The target is LptC from Imperialibacter, the periplasmic protein of the lipopolysaccharide export ABC transporter, or possibly one domain of it. The site lies mainly on its β-strands, which offer backbone hydrogen bonds alongside hydrophobic and charged side chains.

Target sequence: MSDMPLYEGPVMEIKDVVTLFSDSAKVRIRLEAPTQFEFENGDREFPDGVYIEFFEKDGTKSSTLRADRGEKNAKENLYKAEGNVVVISLLDGDELNTEELYWTPIKEEIFTDKFVTIRSEGEIHTGEGMTARQDFSSYSITKPTGTLTIDDPQ

Starting 70-residue minibinder: DPRDEIPVFLRVDPARDADGREVYDVEIALPWWSLLLESWRFELTRFTVDSPEDGLRVLERRAAEIRALR

At the start, the binder's third strand paired with the target backbone between Lys15 and Ser24, while its helix lay against target Val11, Met12, Glu38 and Arg44. All structures and outcomes here came from a structure prediction model's assessment of the interface, not from experiments. Each step made replacements in the current lead, the best binder so far, and was judged against it.

## Step 1: F42T and E43K

Together, the strand replacements F42T and E43K were predicted to be strongly deleterious. Binder Phe42 had paired with target Ser22, while binder Glu43 lay against target Thr19 and Phe21 and formed a salt bridge with target Arg44. The variant could not be placed reliably. Lysine may have repelled that arginine, although the charge reversal was not tested alone.

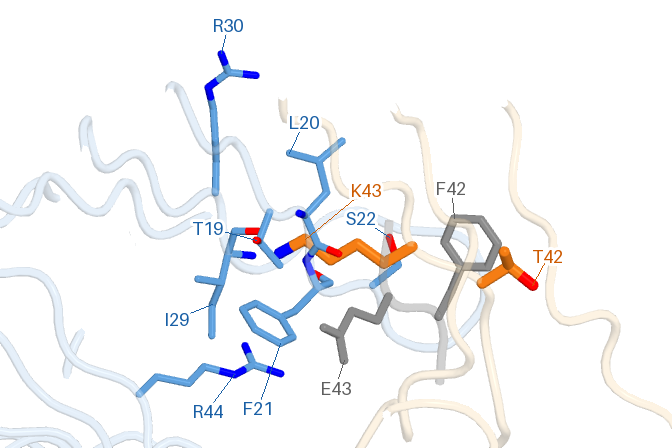
F42T and E43K overlaid on the earlier pose near target Thr19, Phe21, Ser22 and Arg44, with old side chains gray, new ones orange and target residues blue. Throughout, dashed lines are the polar contacts of just the one model drawn; the text follows the consensus of the predictions, so the two can differ.

## Step 2: F47L and R57K

With F47L and R57K, the design was predicted to bind far worse and had no dependable pose. On the binder strand, Phe47 had covered target Ile14 and Val17. On the helix, Arg57 had rested against target Met12 and hydrogen-bonded to the backbone of target Val11. Both replacements kept their chemical class, which suggests that shape or reach mattered.

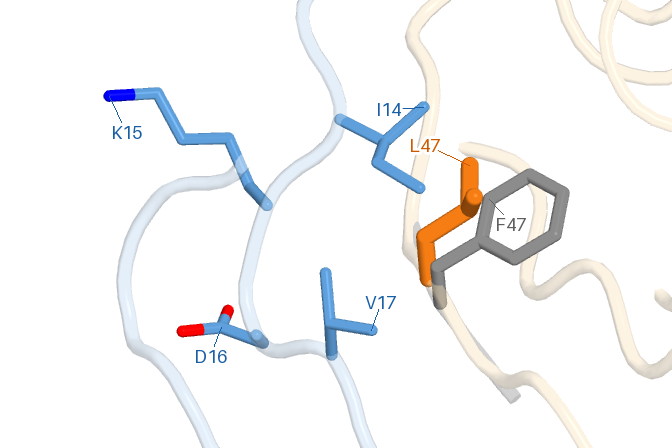
F47L overlaid on the earlier pose beside target Ile14 and Val17.

## Step 3: F47P and R57V

F47P with R57V was predicted to be highly deleterious, leaving the starting design as the current lead. No convincing complex emerged. Proline lacks a backbone NH and may have distorted the pairing strand, while valine could not supply arginine's hydrogen bond to target Val11.

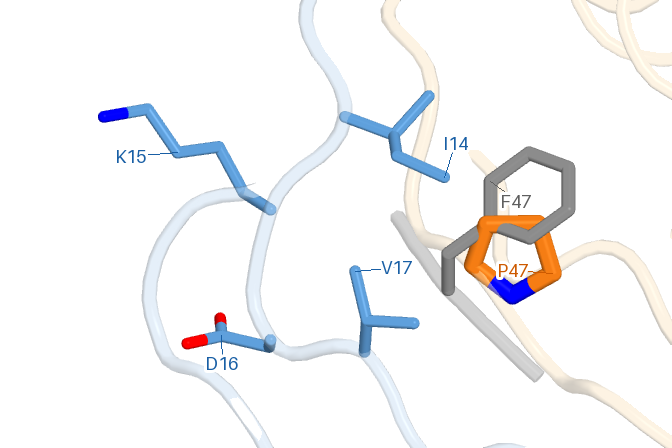
F47P superimposed on the earlier pose near target Ile14 and Val17.

## Step 4: L44E and R62H

The variant carrying L44E and R62H was predicted to bind better and became the current lead. Binder Glu44 kept leucine's backbone pairing and packing with target Leu20. On the helix, Arg62 had formed a salt bridge with target Glu38 but sat near the positive target Arg44. His62 hydrogen-bonded to and packed against that glutamate, plausibly keeping a polar partner while easing repulsion.

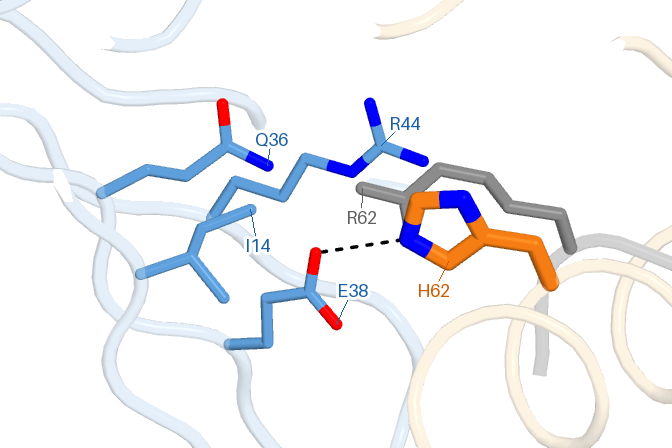
R62H with target Glu38 and Arg44.

## Step 5: R41Q and R61L

R41Q and R61L were jointly predicted to be beneficial, and both were kept. On the strand, Gln41 traded a salt bridge with target Asp23 for a hydrogen bond. On the helix, Leu61 packed against target Val11 and Glu38, giving up arginine's salt bridge to that glutamate and its contacts with target Met12 and Phe39.

Elsewhere, binder Val58 reached target Ile14, binder His62 met target Arg44, and binder Glu65 formed a salt bridge with target Lys72. A closer helix fit may have outweighed the lost charge pairs.

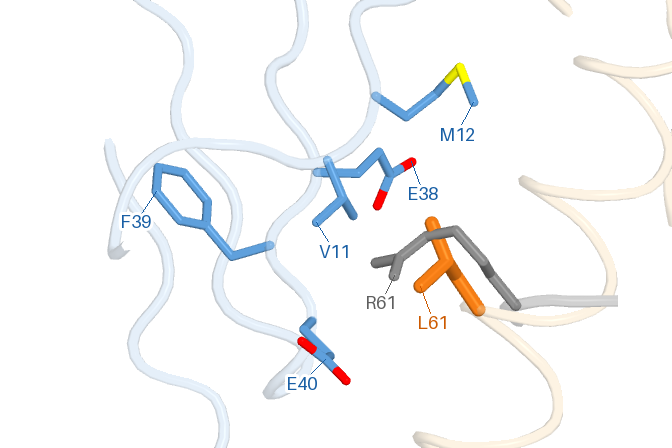
R61L among target Val11, Met12, Glu38 and Phe39.

## Step 6: Q41K and F47Y

Binding was predicted to be much worse after Q41K and F47Y, with no trustworthy pose. Binder Gln41 had hydrogen-bonded to target Asp23, which should also accommodate lysine's charge. Tyrosine's hydroxyl may have suited the hydrophobic target Ile14 and Val17 poorly, but the two effects could not be separated.

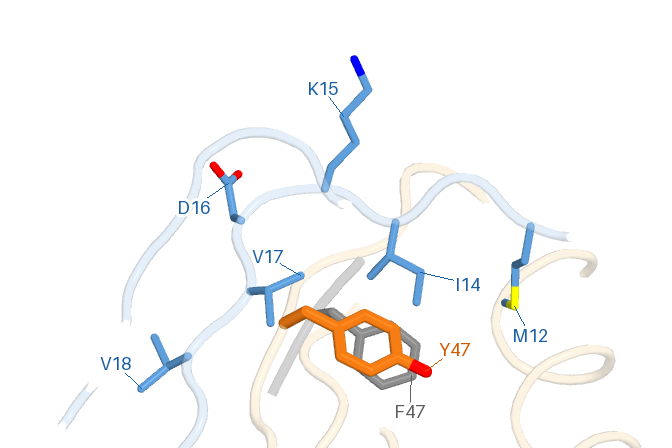
F47Y near target Met12, Ile14 and Val17.

## Step 7: E38G, F42R and E65A

The combination of E38G, F42R and E65A was predicted to be beneficial and was carried forward. Binder position 38 had no persistent target contact before or after. Binder Arg42 preserved the backbone bond to target Ser22. On the helix, Ala65 lost salt bridges to target Arg44 and Lys72 and only grazed target Gly42, while Val58 lost contact with target Ile14. These contacts did not explain the gain.

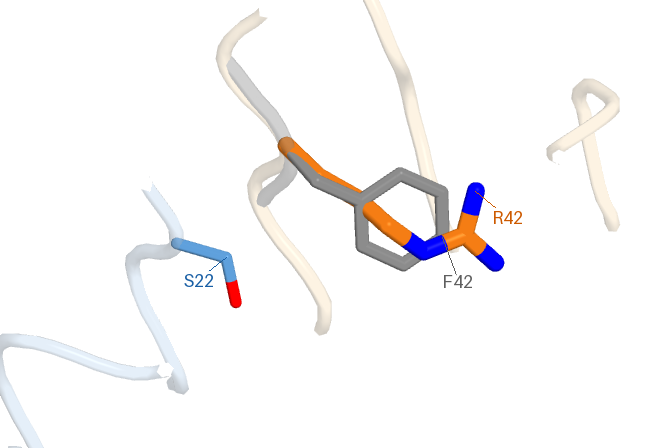
F42R beside target Ser22.

## Step 8: R42A and L69F

R42A with L69F was predicted to be neutral, so neither was adopted. Binder Ala42 still paired with target Ser22, as a backbone bond needs no particular side chain. Near the helix end, Phe69 kept leucine's contact with target Asn77 and added target Ile106, and binder Val58 regained target Ile14. The extra packing brought no evident net benefit.

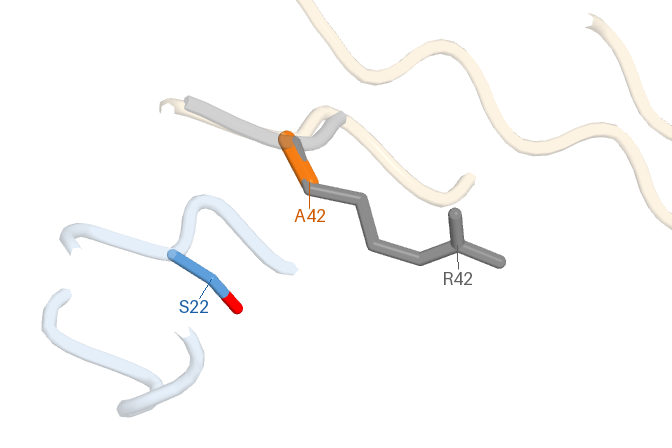
R42A beside target Ser22.

## Step 9: Q41Y, E44L and T45I

The strand replacements Q41Y, E44L and T45I were predicted to be strongly deleterious. Binder Leu44 retained the contacts with target Leu20, and Ile45, like threonine, only brushed the target. Binder Tyr41 lay against target Asp23 without glutamine's hydrogen bond. The bonds from binder Ser39 and Trp40 to target Asp23 and Ser24 also vanished, suggesting that this end of the strand had loosened.

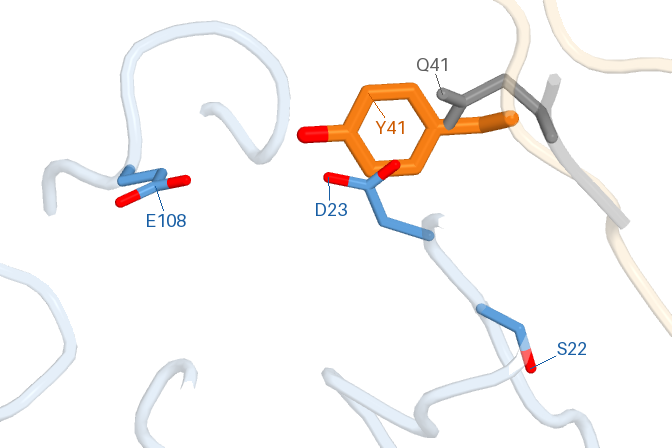
Q41Y with target Ser22, Asp23 and Glu108.

## Step 10: R57L and V58I

After R57L and V58I, the design was predicted to bind far worse. Both original helix residues had leaned on target Met12, and the variant's placement was uncertain. Leucine removed a long polar side chain and isoleucine added bulk, either of which could have spoiled the fit.

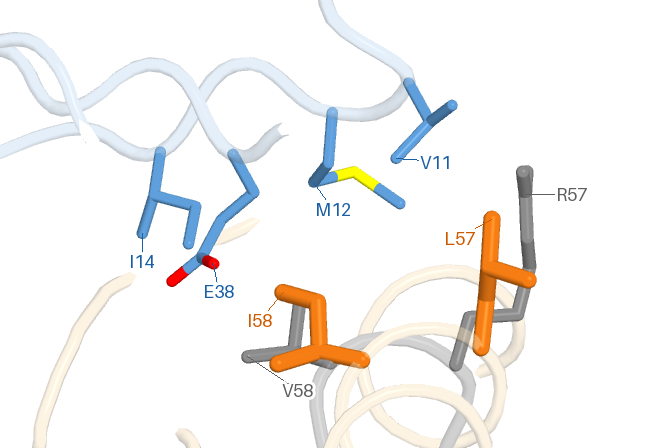
R57L and V58I near target Val11, Met12 and Ile14.

## Step 11: R3L and T45Q

The prediction for R3L with T45Q was sharply deleterious. Binder Arg3, in a loop, had only skimmed target Ala25, and leucine made no lasting contact. On the strand, Gln45 gained packing and a hydrogen bond with target Thr19, while binder His62 gained packing against target Glu38. The contacts left this loss unexplained.

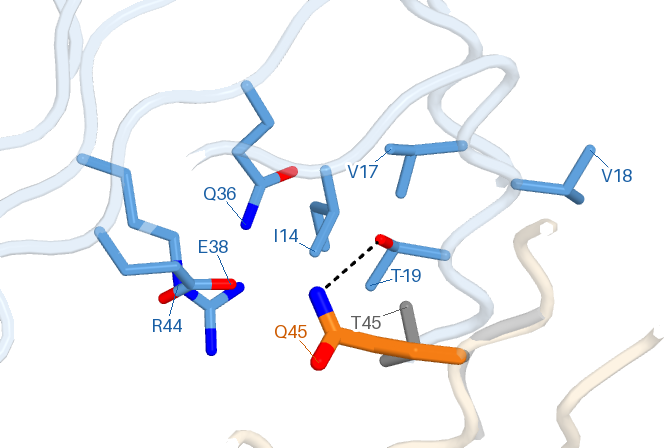
T45Q near target Val17, Thr19 and Arg44.

## Step 12: F47M and H62Q

F47M and H62Q gave a design predicted to bind much worse. Binder Met47 reached target Ile14 but no longer Val17, and binder Gln62 kept the hydrogen bond to target Glu38 but stopped packing against target Arg44. New contacts with target Thr19 and Ala74 did not compensate. Flexible chains may have covered these surfaces less well than rings.

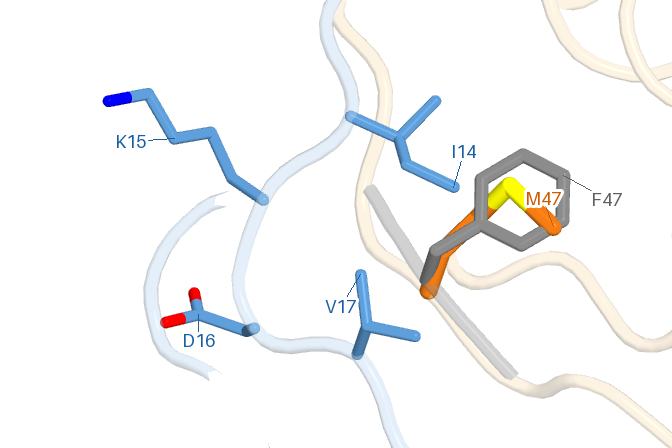
F47M beside target Ile14 and Val17.

## Step 13: E44D and L61I

E44D plus L61I was predicted to be highly deleterious. The binder shifted, and neither new residue held a stable contact. Binder position 44 lost target Leu20, position 61 lost target Val11 and Glu38, and Val58 left target Met12. Aspartate is generally less suited to strands than glutamate, and isoleucine less suited to helices than leucine, which may have contributed.

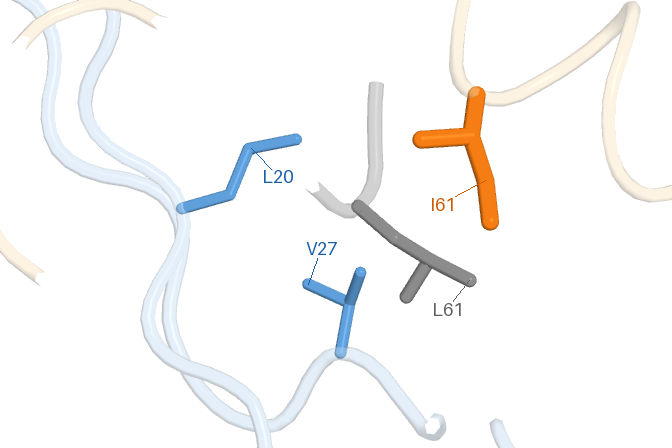
L61I near target Leu20 and Val27, with the old binder overlaid on the new pose.

## Step 14: P31R and L69G

With P31R and L69G, the design was predicted to bind better and became the current lead. Binder position 31, on the second strand, had no sustained target contact in either form. Binder Gly69 gave up packing against target Asn77, and binder Leu61 lost target Glu38. The contacts offered no explanation, though removing a strand proline might have helped the binder's own fold.

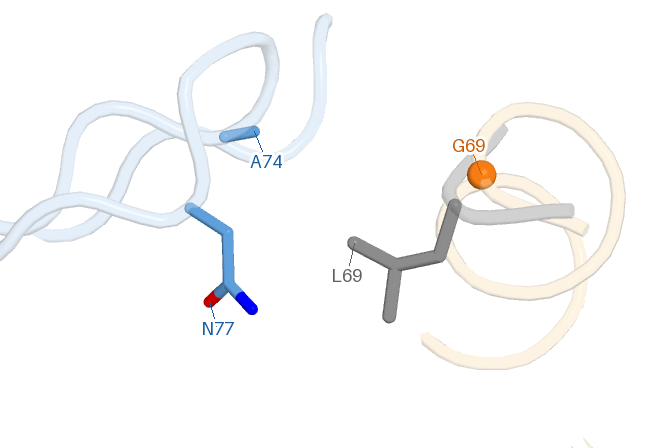
L69G near target Ala74 and Asn77.

## Step 15: R46N and R57F

R46N and R57F were predicted to be severely deleterious, and no reliable complex was found. Binder Arg46 had paired with the backbone of target Val18, and asparagine may have supported that strand less well. Phenylalanine could not reproduce the hydrogen bond from binder Arg57 to target Val11.

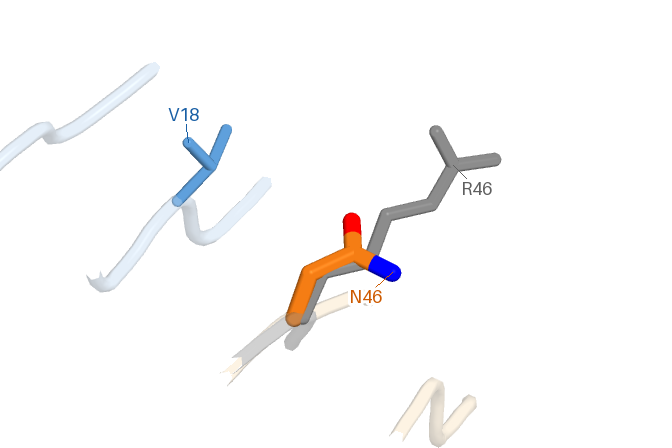
R46N overlaid on the earlier pose beside target Val18.

## Step 16: D54F and L61Y

The helix replacements D54F and L61Y were predicted to worsen binding. Like their predecessors, binder Phe54 touched target Met12 and binder Tyr61 touched target Val11. However, binder Arg57 lost its hydrogen bond to the target backbone, perhaps displaced by the rings a helical turn to either side.

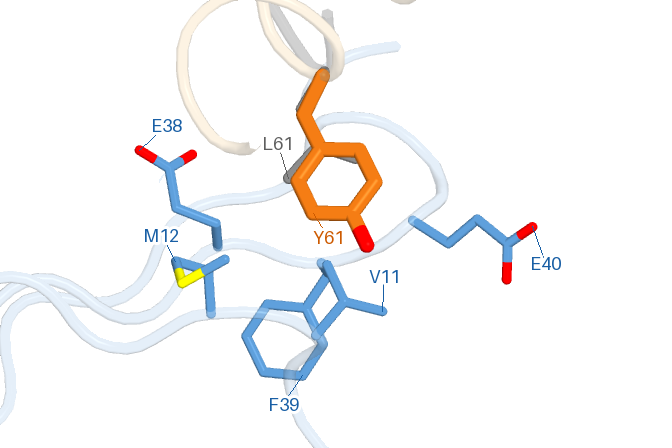
L61Y among target Val11, Met12 and Glu38.

## Step 17: W40Y and R57L

Far worse binding was predicted for W40Y with R57L. The binder moved, losing the backbone bond from position 40 to target Ser24 and the hold of position 57 on target Val11 and Met12. With strand and helix altered together, either could have driven the shift.

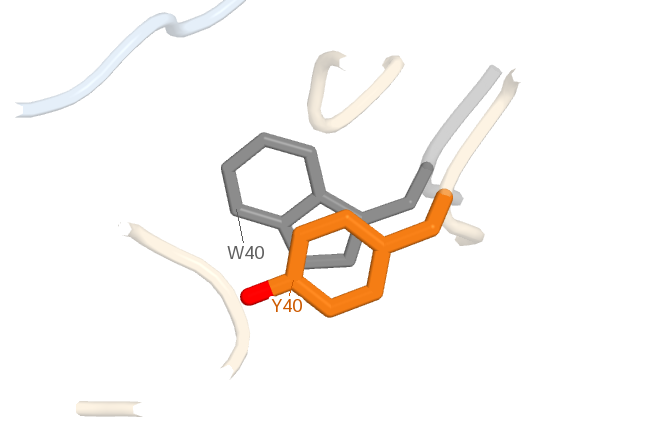
W40Y with the old binder overlaid on the new pose and no target residue near enough to draw.

## Step 18: D54M and R57L

D54M with R57L was predicted to be strongly deleterious, with no credible pose. Binder Asp54 and Arg57 had both packed against target Met12. Hydrophobic side chains might seem apt beside methionine, but every variant lacking Arg57 fared far worse, hinting that its reach and polar tip mattered.

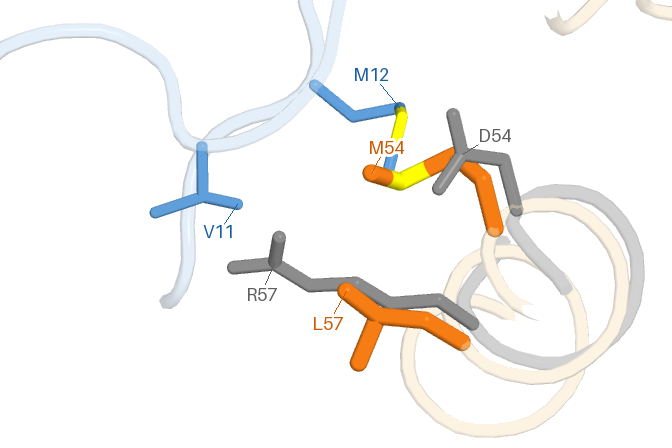
D54M and R57L overlaid on the earlier pose near target Val11 and Met12.

## Step 19: E44S and T48A

The variant with E44S and T48A was predicted to bind much worse and could not be positioned with confidence. Binder Glu44 and Thr48 had paired with and packed against target Leu20 and Lys15, respectively. Smaller residues can still make backbone bonds, so lost packing or a less stable strand may have been responsible.

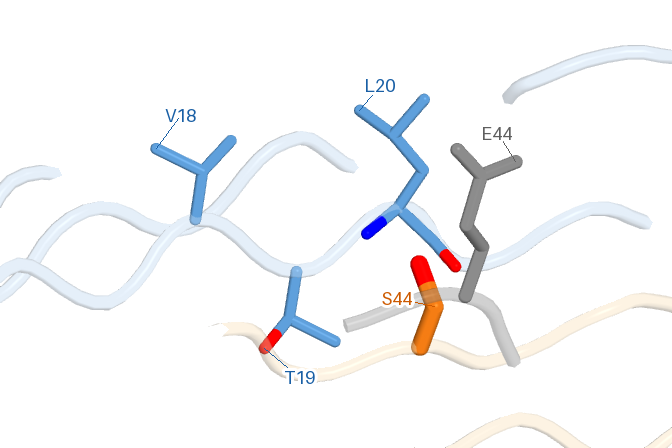
E44S overlaid on the earlier pose near target Val18, Thr19 and Leu20.

## The final design and what the predictions favor

The best design was the lead from step 14, predicted to bind far better than the start and modelled with a confident interface. It carried P31R, E38G, R41Q, F42R, L44E, R61L, R62H, E65A and L69G.

Final sequence: DPRDEIPVFLRVDPARDADGREVYDVEIALRWWSLLLGSWQREETRFTVDSPEDGLRVLELHAAAIRAGR

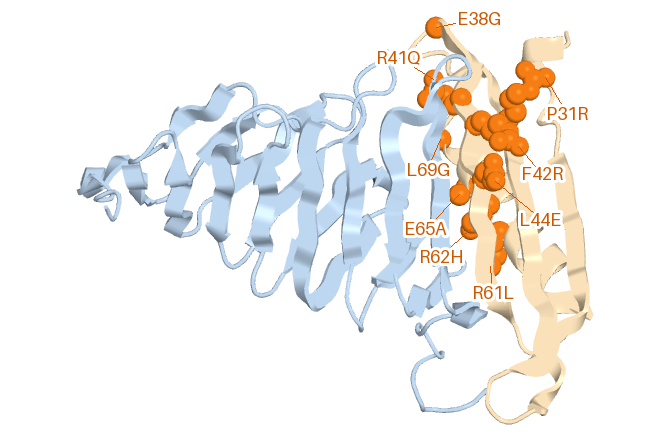
The final complex, with the target pale blue, the binder pale orange and side chains that differ from the start as orange spheres.

Because replacements always came in groups, preferences at single positions remain inferences. The predictions favor a binder strand whose positions 40, 42, 44, 46 and 48 pair with target Ser24, Ser22, Leu20, Val18 and Lys15. Along it, they favor hydrogen-bonding Ser39 and Gln41 beside target Asp23, acidic Glu43 facing target Arg44, and the nonpolar ring of Phe47 over target Ile14 and Val17. Binder position 42 accepted quite different side chains, and loop residues Leu36 and Leu37 covered target Ile106.

On the helix, the predictions favor Arg57 reaching the backbone of target Val11, with Asp54 and Val58 against target Met12. They also favor aliphatic Leu61 against target Val11 and a polar ring, His62, hydrogen-bonding to target Glu38 and Arg44.

They argue against replacing binder Phe47 or Arg57, placing positive charge near target Arg44, shortening binder residue 44, or flanking Arg57 with aromatic rings. Preserving the paired strand and the fit of the helix appears to matter more than adding contacts.